A loop tryptophan, set among nonpolar residues and flanked by acidic ones, marks the site where this nanobody meets its target, a bacterial Cupin type-2 domain-containing protein. All structures and binding outcomes described here are computed, and none has been measured.

Target sequence: MNILHKEEGTKVELAEECTVLEYHLNDKDINVAVADINGRYPLEGRIVNEVCKEIGYIIEGEGIIVIEDQEIKLKKGSAVLINSGERYYWEGKMKMLISCTPEWYPEQHRDVE

Starting nanobody, numbered sequentially rather than by an antibody scheme: EVQLVESGGGLVQPGGSLRLSCTASGMIRNFRTMGWYRQAPGNQRELAATISRSGRTKYADSVKGRFTISRDKNTVYLQMNSLKPEDTAVYYCHLLKPLGLWGVEDYWGQGTQVTVSS

The predicted pose of the binder on its target:
Amino acid sequence: MNILHKEEGTKVELAEECTVLEYHLNDKDINVAVADINGRYPLEGRIVNEVCKEIGYIIEGEGIIVIEDQEIKLKKGSAVLINSGERYYWEGKMKMLISCTPEWYPEQHRDVE
Amino acid sequence: EVQLVESGGGLVQPGGSLRLSCTASGMIRNFRTMGWYRQAPGNQRELAATISRSGRTKYADSVKGRFTISRDKNTVYLQMNSLKPEDTAVYYCHLLKPLGLWGVEDYWGQGTQVTVSS
Repeated sequence: MNILHKEEGTKVELAEECTVLEYHLNDKDINVAVADINGRYPLEGRIVNEVCKEIGYIIEGEGIIVIEDQEIKLKKGSAVLINSGERYYWEGKMKMLISCTPEWYPEQHRDVE
Repeated sequence: EVQLVESGGGLVQPGGSLRLSCTASGMIRNFRTMGWYRQAPGNQRELAATISRSGRTKYADSVKGRFTISRDKNTVYLQMNSLKPEDTAVYYCHLLKPLGLWGVEDYWGQGTQVTVSS
């Protein structure tokens, strides 16, 4: 069992439109963070995880996810499962819990259009 | 995947000026910052200047008022005026790029020598 309180998280400003609070719980099968999004993230193009699956859960605010050929509205309490290989971006003013399995690693990440 | 190509270094007398440029190759529109770090012999690499995608700048105290960083798309420029011998260093172009919501990655140029001596 590992526990971290919010004050022990690592704040990372990924971009002006996206800040993440990382919880380094040291597990190879799953990780978690909280993202604050204000705008489109990434600014251009899309994210792909070639191996990892990702869940986003909207804590507050609202927005959309564009995933493959669908635009899906998100609001407080929405949960989305993004499968490996899917091409997506976020847009909105929202705070969301994000979780990834297995533990995210850079070699499986791609930036695409 | 990201490559940084630097130019503009050289030898200059105290009080002189140089303009560095760095062009990033690839599709890097999602970068967080670009800029320069510098390293004098026997010292650690230190920040000289950075600029964000929106144009917000940050300078080391030692170069404020003398150096100006600017950006045009994938090319970042460092105008260095009123150069002093203590500005002598290898200047490295730097790009900080987010990797989705989970990571960041640093990219470095090969370095360009700036020498300020009489």

The binder's CDR3 lays Leu99, Leu101 and Trp102 against the target's Trp104, Tyr41 and neighbouring strands, while CDR1 and CDR2 face several target glutamates. Mutations are always in the binder, and the starting design is the first running best.

With Pro98Phe and Gly100Lys in place, the target is predicted to be engaged far worse than by the running best. In CDR3, Pro98 rests on target Leu14 and the Gly100 backbone hydrogen-bonds to target Tyr41. The variant has no reliable pose. Either larger side chain could disturb the loop, and their effects cannot be separated.

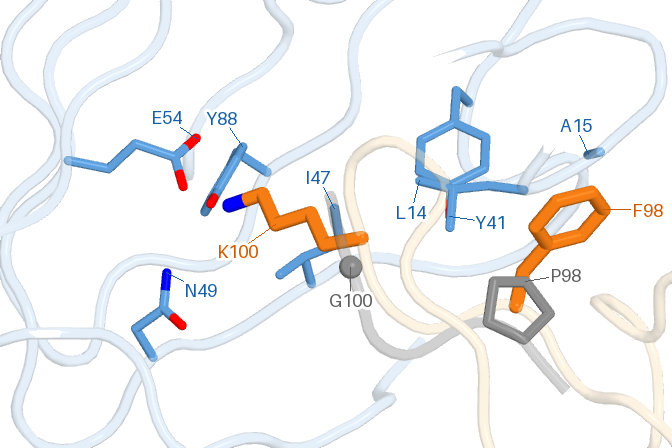
Pro98Phe and Gly100Lys laid onto the earlier pose near target Leu14 and Tyr41, with old side chains gray, new ones orange and target residues blue. Each close-up shows one of several predicted models, with close polar atoms joined by dashes; the text follows the consensus of the predictions, so the two can differ.

The predicted grip of the Ser54Asp variant neither tightens nor loosens appreciably. Ser54 in CDR2 hydrogen-bonds to target Glu16, whereas aspartate touches it and brings a like charge close. The contacts do not explain why this costs so little, and the serine stays.

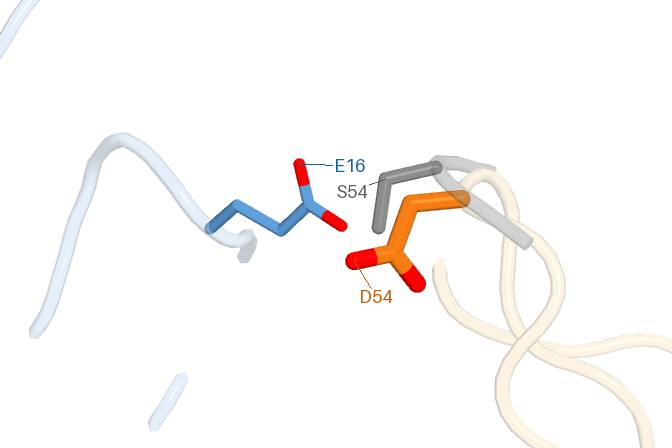
Ser54Asp beside target Glu16.

Following Asn30Asp, the modelled complex is far less stable. Asn30 in CDR1 hydrogen-bonds to the backbone of target Leu43 and Glu44, and the variant cannot be placed with confidence. Aspartate has a similar shape but lacks the amide donor and adds negative charge near Glu44, either of which may be responsible.

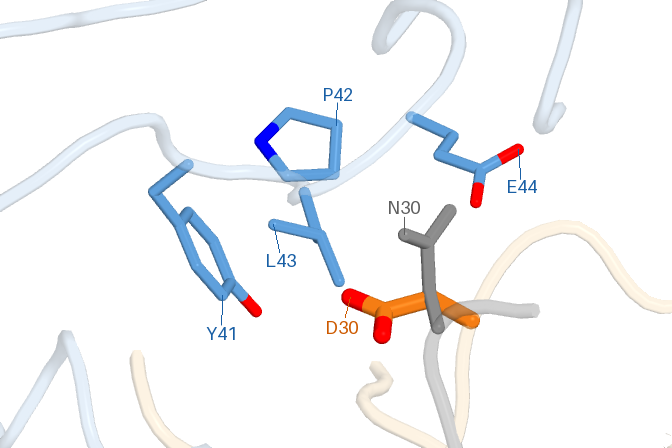
Asn30Asp laid onto the earlier pose beside target Leu43 and Glu44.

For Gly100Val, the predicted binding verdict is much worsened. No dependable pose emerges to preserve the backbone bond to target Tyr41. Glycine takes little room and allows unusual backbone angles, so branched valine probably crowds the site or strains the loop.

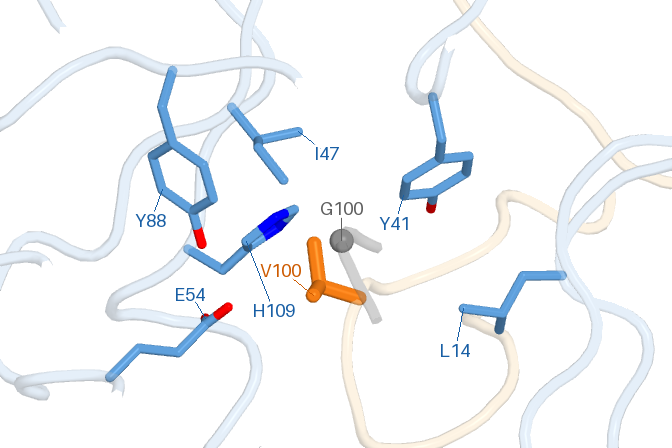
Gly100Val near target Tyr41, Ile47 and Glu54.

With Arg32Lys and Glu105Val in place, the target is predicted to be engaged better. In CDR1, lysine keeps arginine's hydrogen bond to the backbone of target Glu13 but gives up its packing and salt bridge with that residue. CDR3 position 105 makes no lasting target contact before or after. Removing an acid might suit this acidic site, but the contacts do not explain the gain, and neither mutation can be credited alone. Both enter the running best.

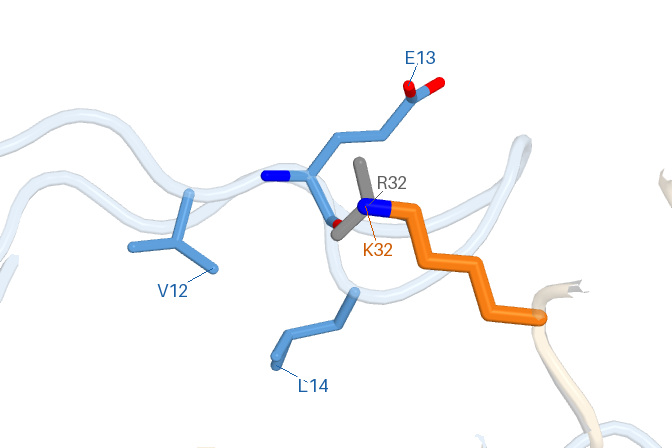
Arg32Lys beside target Val12, Glu13 and Leu14.

The computed grip of the Arg53Trp variant tightens. In the running best, Arg53 of CDR2 lies against target Leu43. Tryptophan covers both Leu43 and Glu44 and hydrogen-bonds to the latter, suggesting that a broad ring bearing a donor suits this loop. The binder's Arg29 trades packing on Glu44 for a bond to the target Val112 backbone, its Arg56 gains packing on Glu16, and its Asn30 loses the bond to Leu43. Trp53 is carried forward.

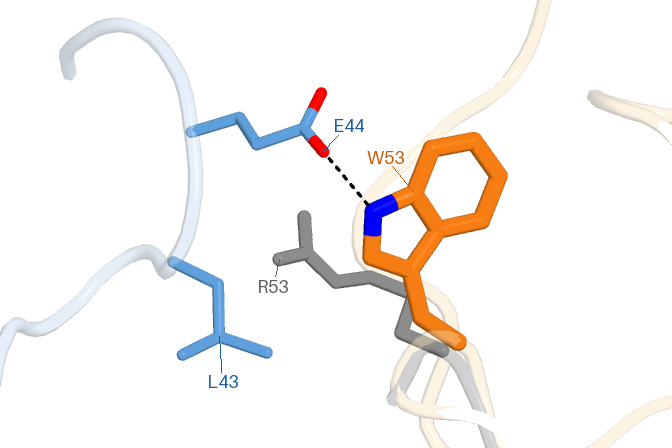
Arg53Trp beside target Leu43 and Glu44, with the old binder laid onto the new pose.

Following Gly100Trp, the complex is predicted to be far less stable. The glycine's bond to target Tyr41 gives way to an uncertain pose. As with valine, the likely cause is too little room or lost backbone freedom.

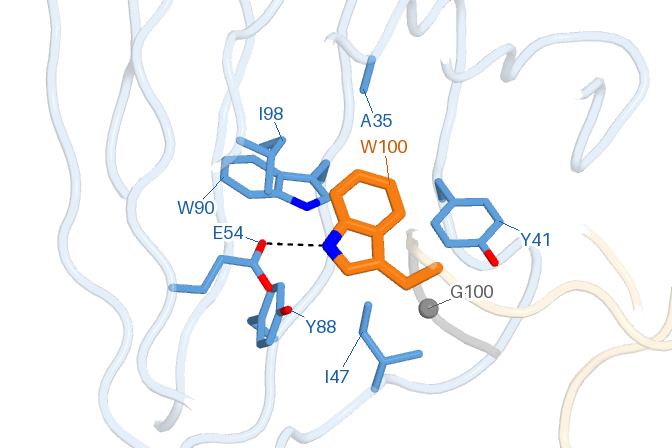
Gly100Trp among target Tyr41, Ile47, Tyr88 and Trp90.

For Leu96Trp, the predicted binding verdict is improved. Leu96 in CDR3 has no consistent contact with the target, whereas tryptophan reaches target Val12 and Leu14. The larger ring plausibly buries nonpolar strand surface that leucine leaves uncovered. Trp96 joins the running best.

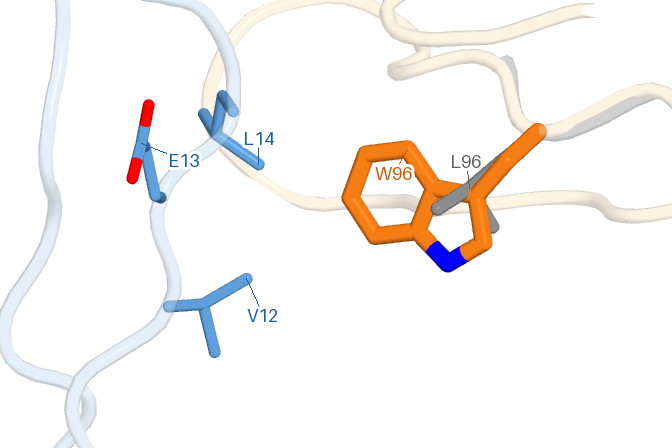
Leu96Trp beside target Val12, Glu13 and Leu14.

With Pro98Thr and Val104Ile in place, predicted engagement is far worse. Threonine loses proline's contact with target Leu14, while isoleucine packs on Leu14 where the binder's valine only grazes it and Val12. The pose shifts, the binder's Asn30 and Trp53 lose their hydrogen bonds to Glu44, and Trp96 leaves Val12. Loss of proline's rigidity or crowding by isoleucine could each displace CDR3.

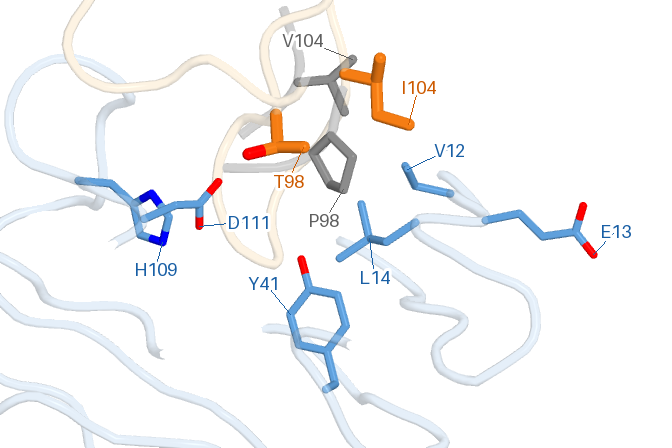
Pro98Thr and Val104Ile near target Val12 and Leu14.

The modelled grip of the variant carrying Arg29Trp and Leu99Asp loosens greatly. Arg29 in CDR1 forms a salt bridge with target Glu113, and Leu99 in CDR3 sits against target Trp104 and His109. The variant has no trustworthy pose. It both removes a charge pair and puts an acid against aromatic rings, so the loss cannot be assigned to either change.

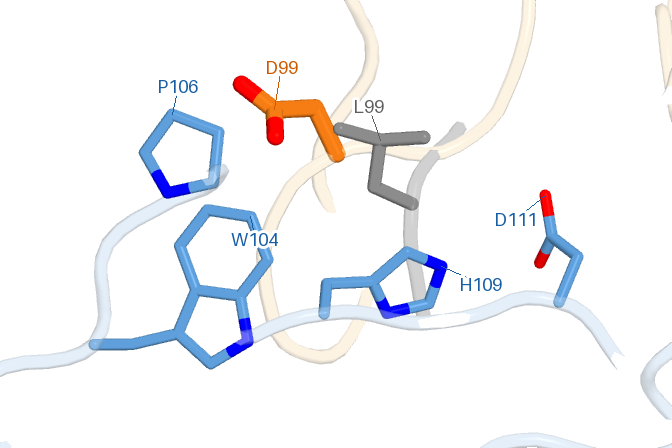
Leu99Asp laid onto the earlier pose near target Trp104, His109 and Asp111.

Following Lys32Ile, the computed complex is less stable. Here Lys32 lies along target Glu13 and bonds to its backbone, while isoleucine, with no side-chain donor, settles on Leu14 instead. The binder's Trp96 loses Val12 and Leu14, and its Trp53 loses Leu43. New contacts from binder Arg29 to Glu44 and Ser54 to Glu16 apparently do not compensate. Isoleucine may compete with Trp96 for the same patch.

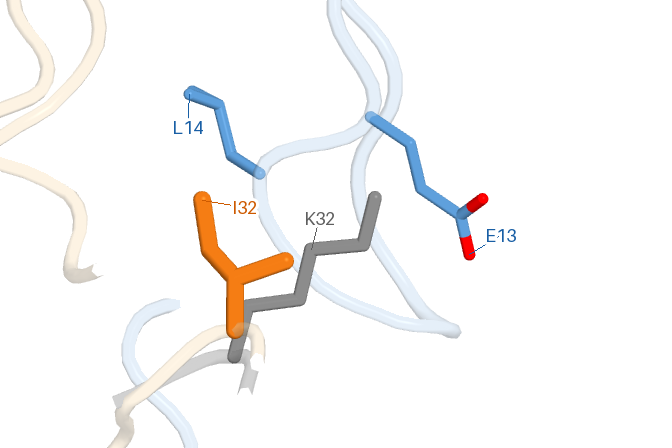
Lys32Ile beside target Glu13 and Leu14.

For Leu99Ala, the predicted binding verdict is worsened. Alanine still touches target Trp104 and His109, and binder Arg29 gains a salt bridge with target Asp111. The contacts alone do not account for the decline, though a methyl group presumably covers less of those rings than leucine does.

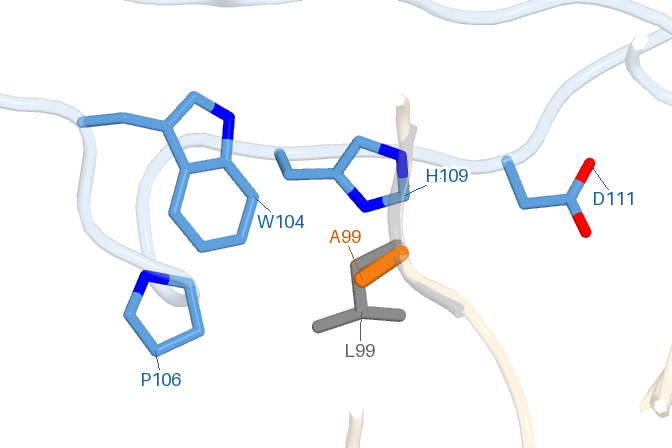
Leu99Ala near target Trp104, Pro106 and His109.

With Lys97Arg and Gly100Ile in place, the target is expected to be engaged far worse. Lys97 in CDR3 pairs with target Asp111 and Gly100 bonds to Tyr41, but the variant's placement is unresolved. Arginine retains the charge, whereas isoleucine resembles the valine already tried at position 100. That makes isoleucine the likelier cause, although the arginine is not tested alone.

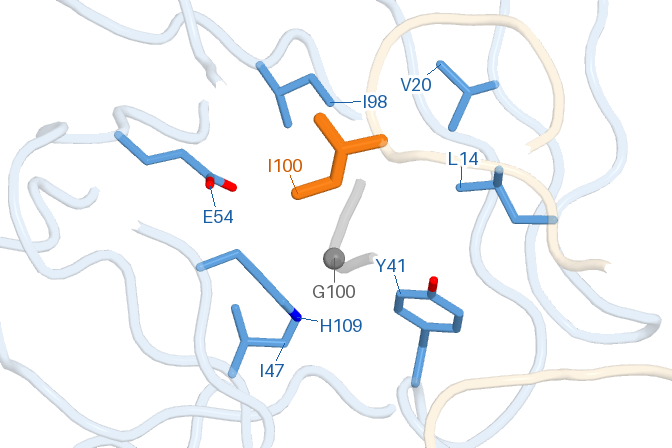
Gly100Ile laid onto the earlier pose near target Tyr41, Ile47 and Glu54.

The predicted grip of the Leu101Pro variant loosens sharply. Leu101 in CDR3 nestles among target Tyr41, Trp90 and Ile98, while proline contacts Glu22 and Ala33 instead. The binder's Trp96 comes off Val12 and Leu14, its Lys32 swaps the Glu13 backbone bond for a salt bridge, and its Ser54 gains a bond to Glu16. Proline probably reshapes the loop as well as vacating a hydrophobic pocket.

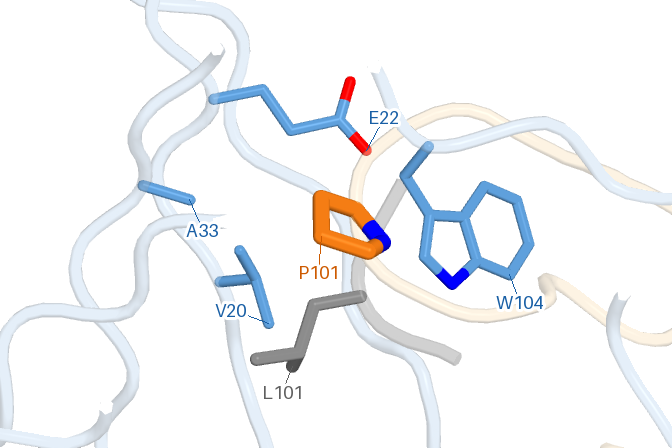
Leu101Pro near target Glu22 and Ala33, with the old binder laid onto the new pose.

Following Leu99Ile and Gly100Ala, the modelled complex is far less stable. Isoleucine keeps leucine's contacts with target Trp104 and His109. Alanine keeps the backbone bond to Tyr41 and adds packing on Ile47 and Trp104, while binder Leu101 gains target Ala35. These contacts do not explain the loss. Strain from even a methyl group at position 100 would fit the other glycine replacements, but isoleucine's different branching may also contribute.

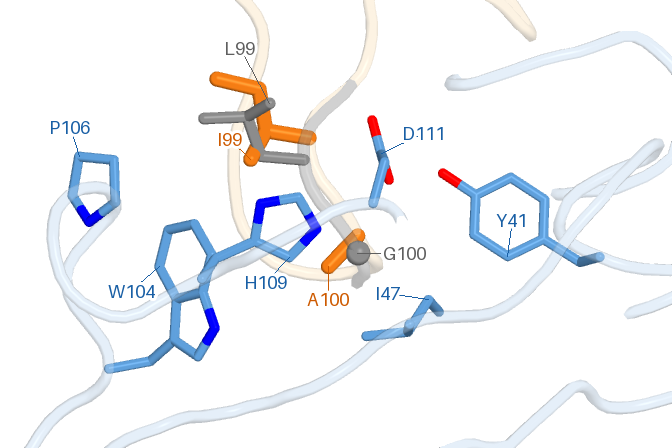
Leu99Ile and Gly100Ala near target Tyr41, Ile47, Trp104 and His109.

For Leu99Pro with Gly103Ser, the predicted binding verdict is much worsened. Leu99 covers target Trp104 and His109, and Gly103 only brushes Leu14 and Trp104. No convincing pose is found for the variant. Both mutations restrict the CDR3 backbone, and either could disrupt its shape.

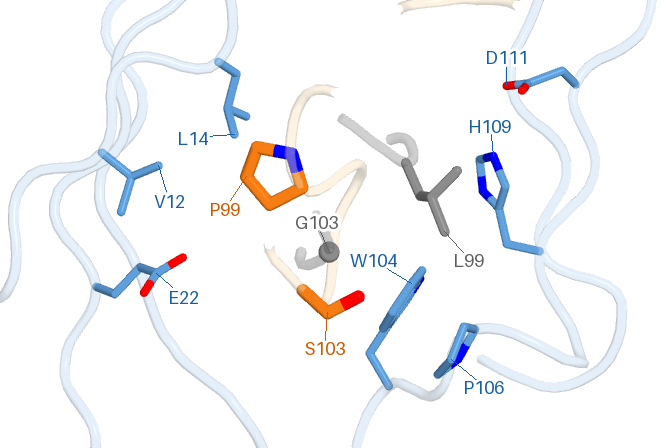
Leu99Pro and Gly103Ser laid onto the earlier pose near target Leu14, Trp104 and His109.

With Lys32Asp and Gly100Ala in place, computed engagement is far worse. The running best's bonds from these positions to target Glu13 and Tyr41 give way to an indeterminate pose. Aspartate replaces a donor with a negative charge beside a glutamate, and alanine again adds bulk at position 100, so both are plausible causes.

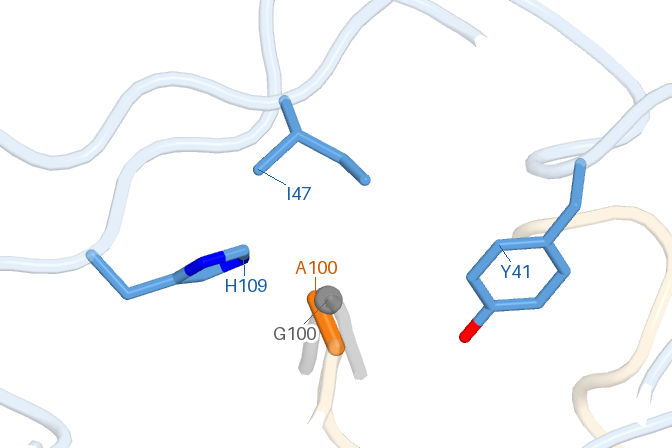
Gly100Ala laid onto the earlier pose near target Tyr41, Ile47 and His109.

The best design overall carries Arg32Lys, Arg53Trp, Leu96Trp and Glu105Val. It has a confidently modelled interface and is predicted to bind far better than the starting nanobody.

Final sequence: EVQLVESGGGLVQPGGSLRLSCTASGMIRNFKTMGWYRQAPGNQRELAATISWSGRTKYADSVKGRFTISRDKNTVYLQMNSLKPEDTAVYYCHLWKPLGLWGVVDYWGQGTQVTVSS

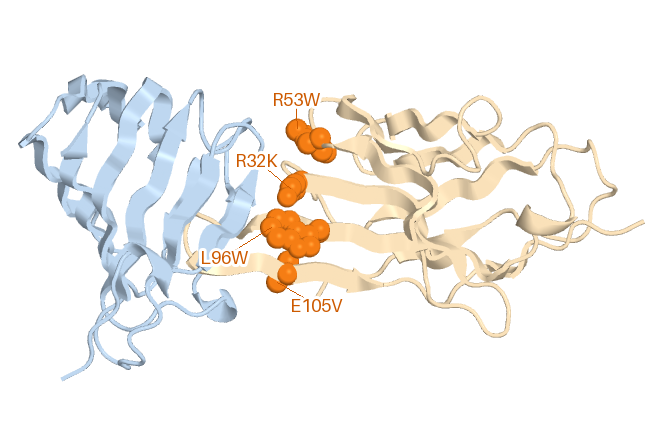
The final complex, with the target pale blue, the binder pale orange and side chains that differ from the start as orange spheres.

Against this target, the predictions favor a largely nonpolar CDR3 that keeps its shape. Glycine is preferred at binder position 100, where the backbone bonds to target Tyr41. Leucine suits position 99 against Trp104 and His109, and position 101 among Tyr41, Trp90 and Ile98. Binder Pro98 rests on Leu14, although it is only ever replaced alongside another mutation. Binder Trp102 packs broadly on the target's strands and bonds to Glu54, but is never varied.

Around that core, the predictions favor tryptophan at binder position 96 over target Val12 and Leu14, and at position 53 over Leu43 and Glu44. They also favor donors facing target backbone, with Asn30 at Glu44 and Lys32 at Glu13. The binder's Arg29, Arg56 and Lys97 pair with target Glu113, Glu16 and Asp111, respectively, though their individual worth is not isolated. The changes to avoid are any side chain at position 100, proline at 101, alanine at 99, isoleucine at 32 and aspartate at 30. Added negative charge calls for caution, being tolerated in these predictions only at position 54.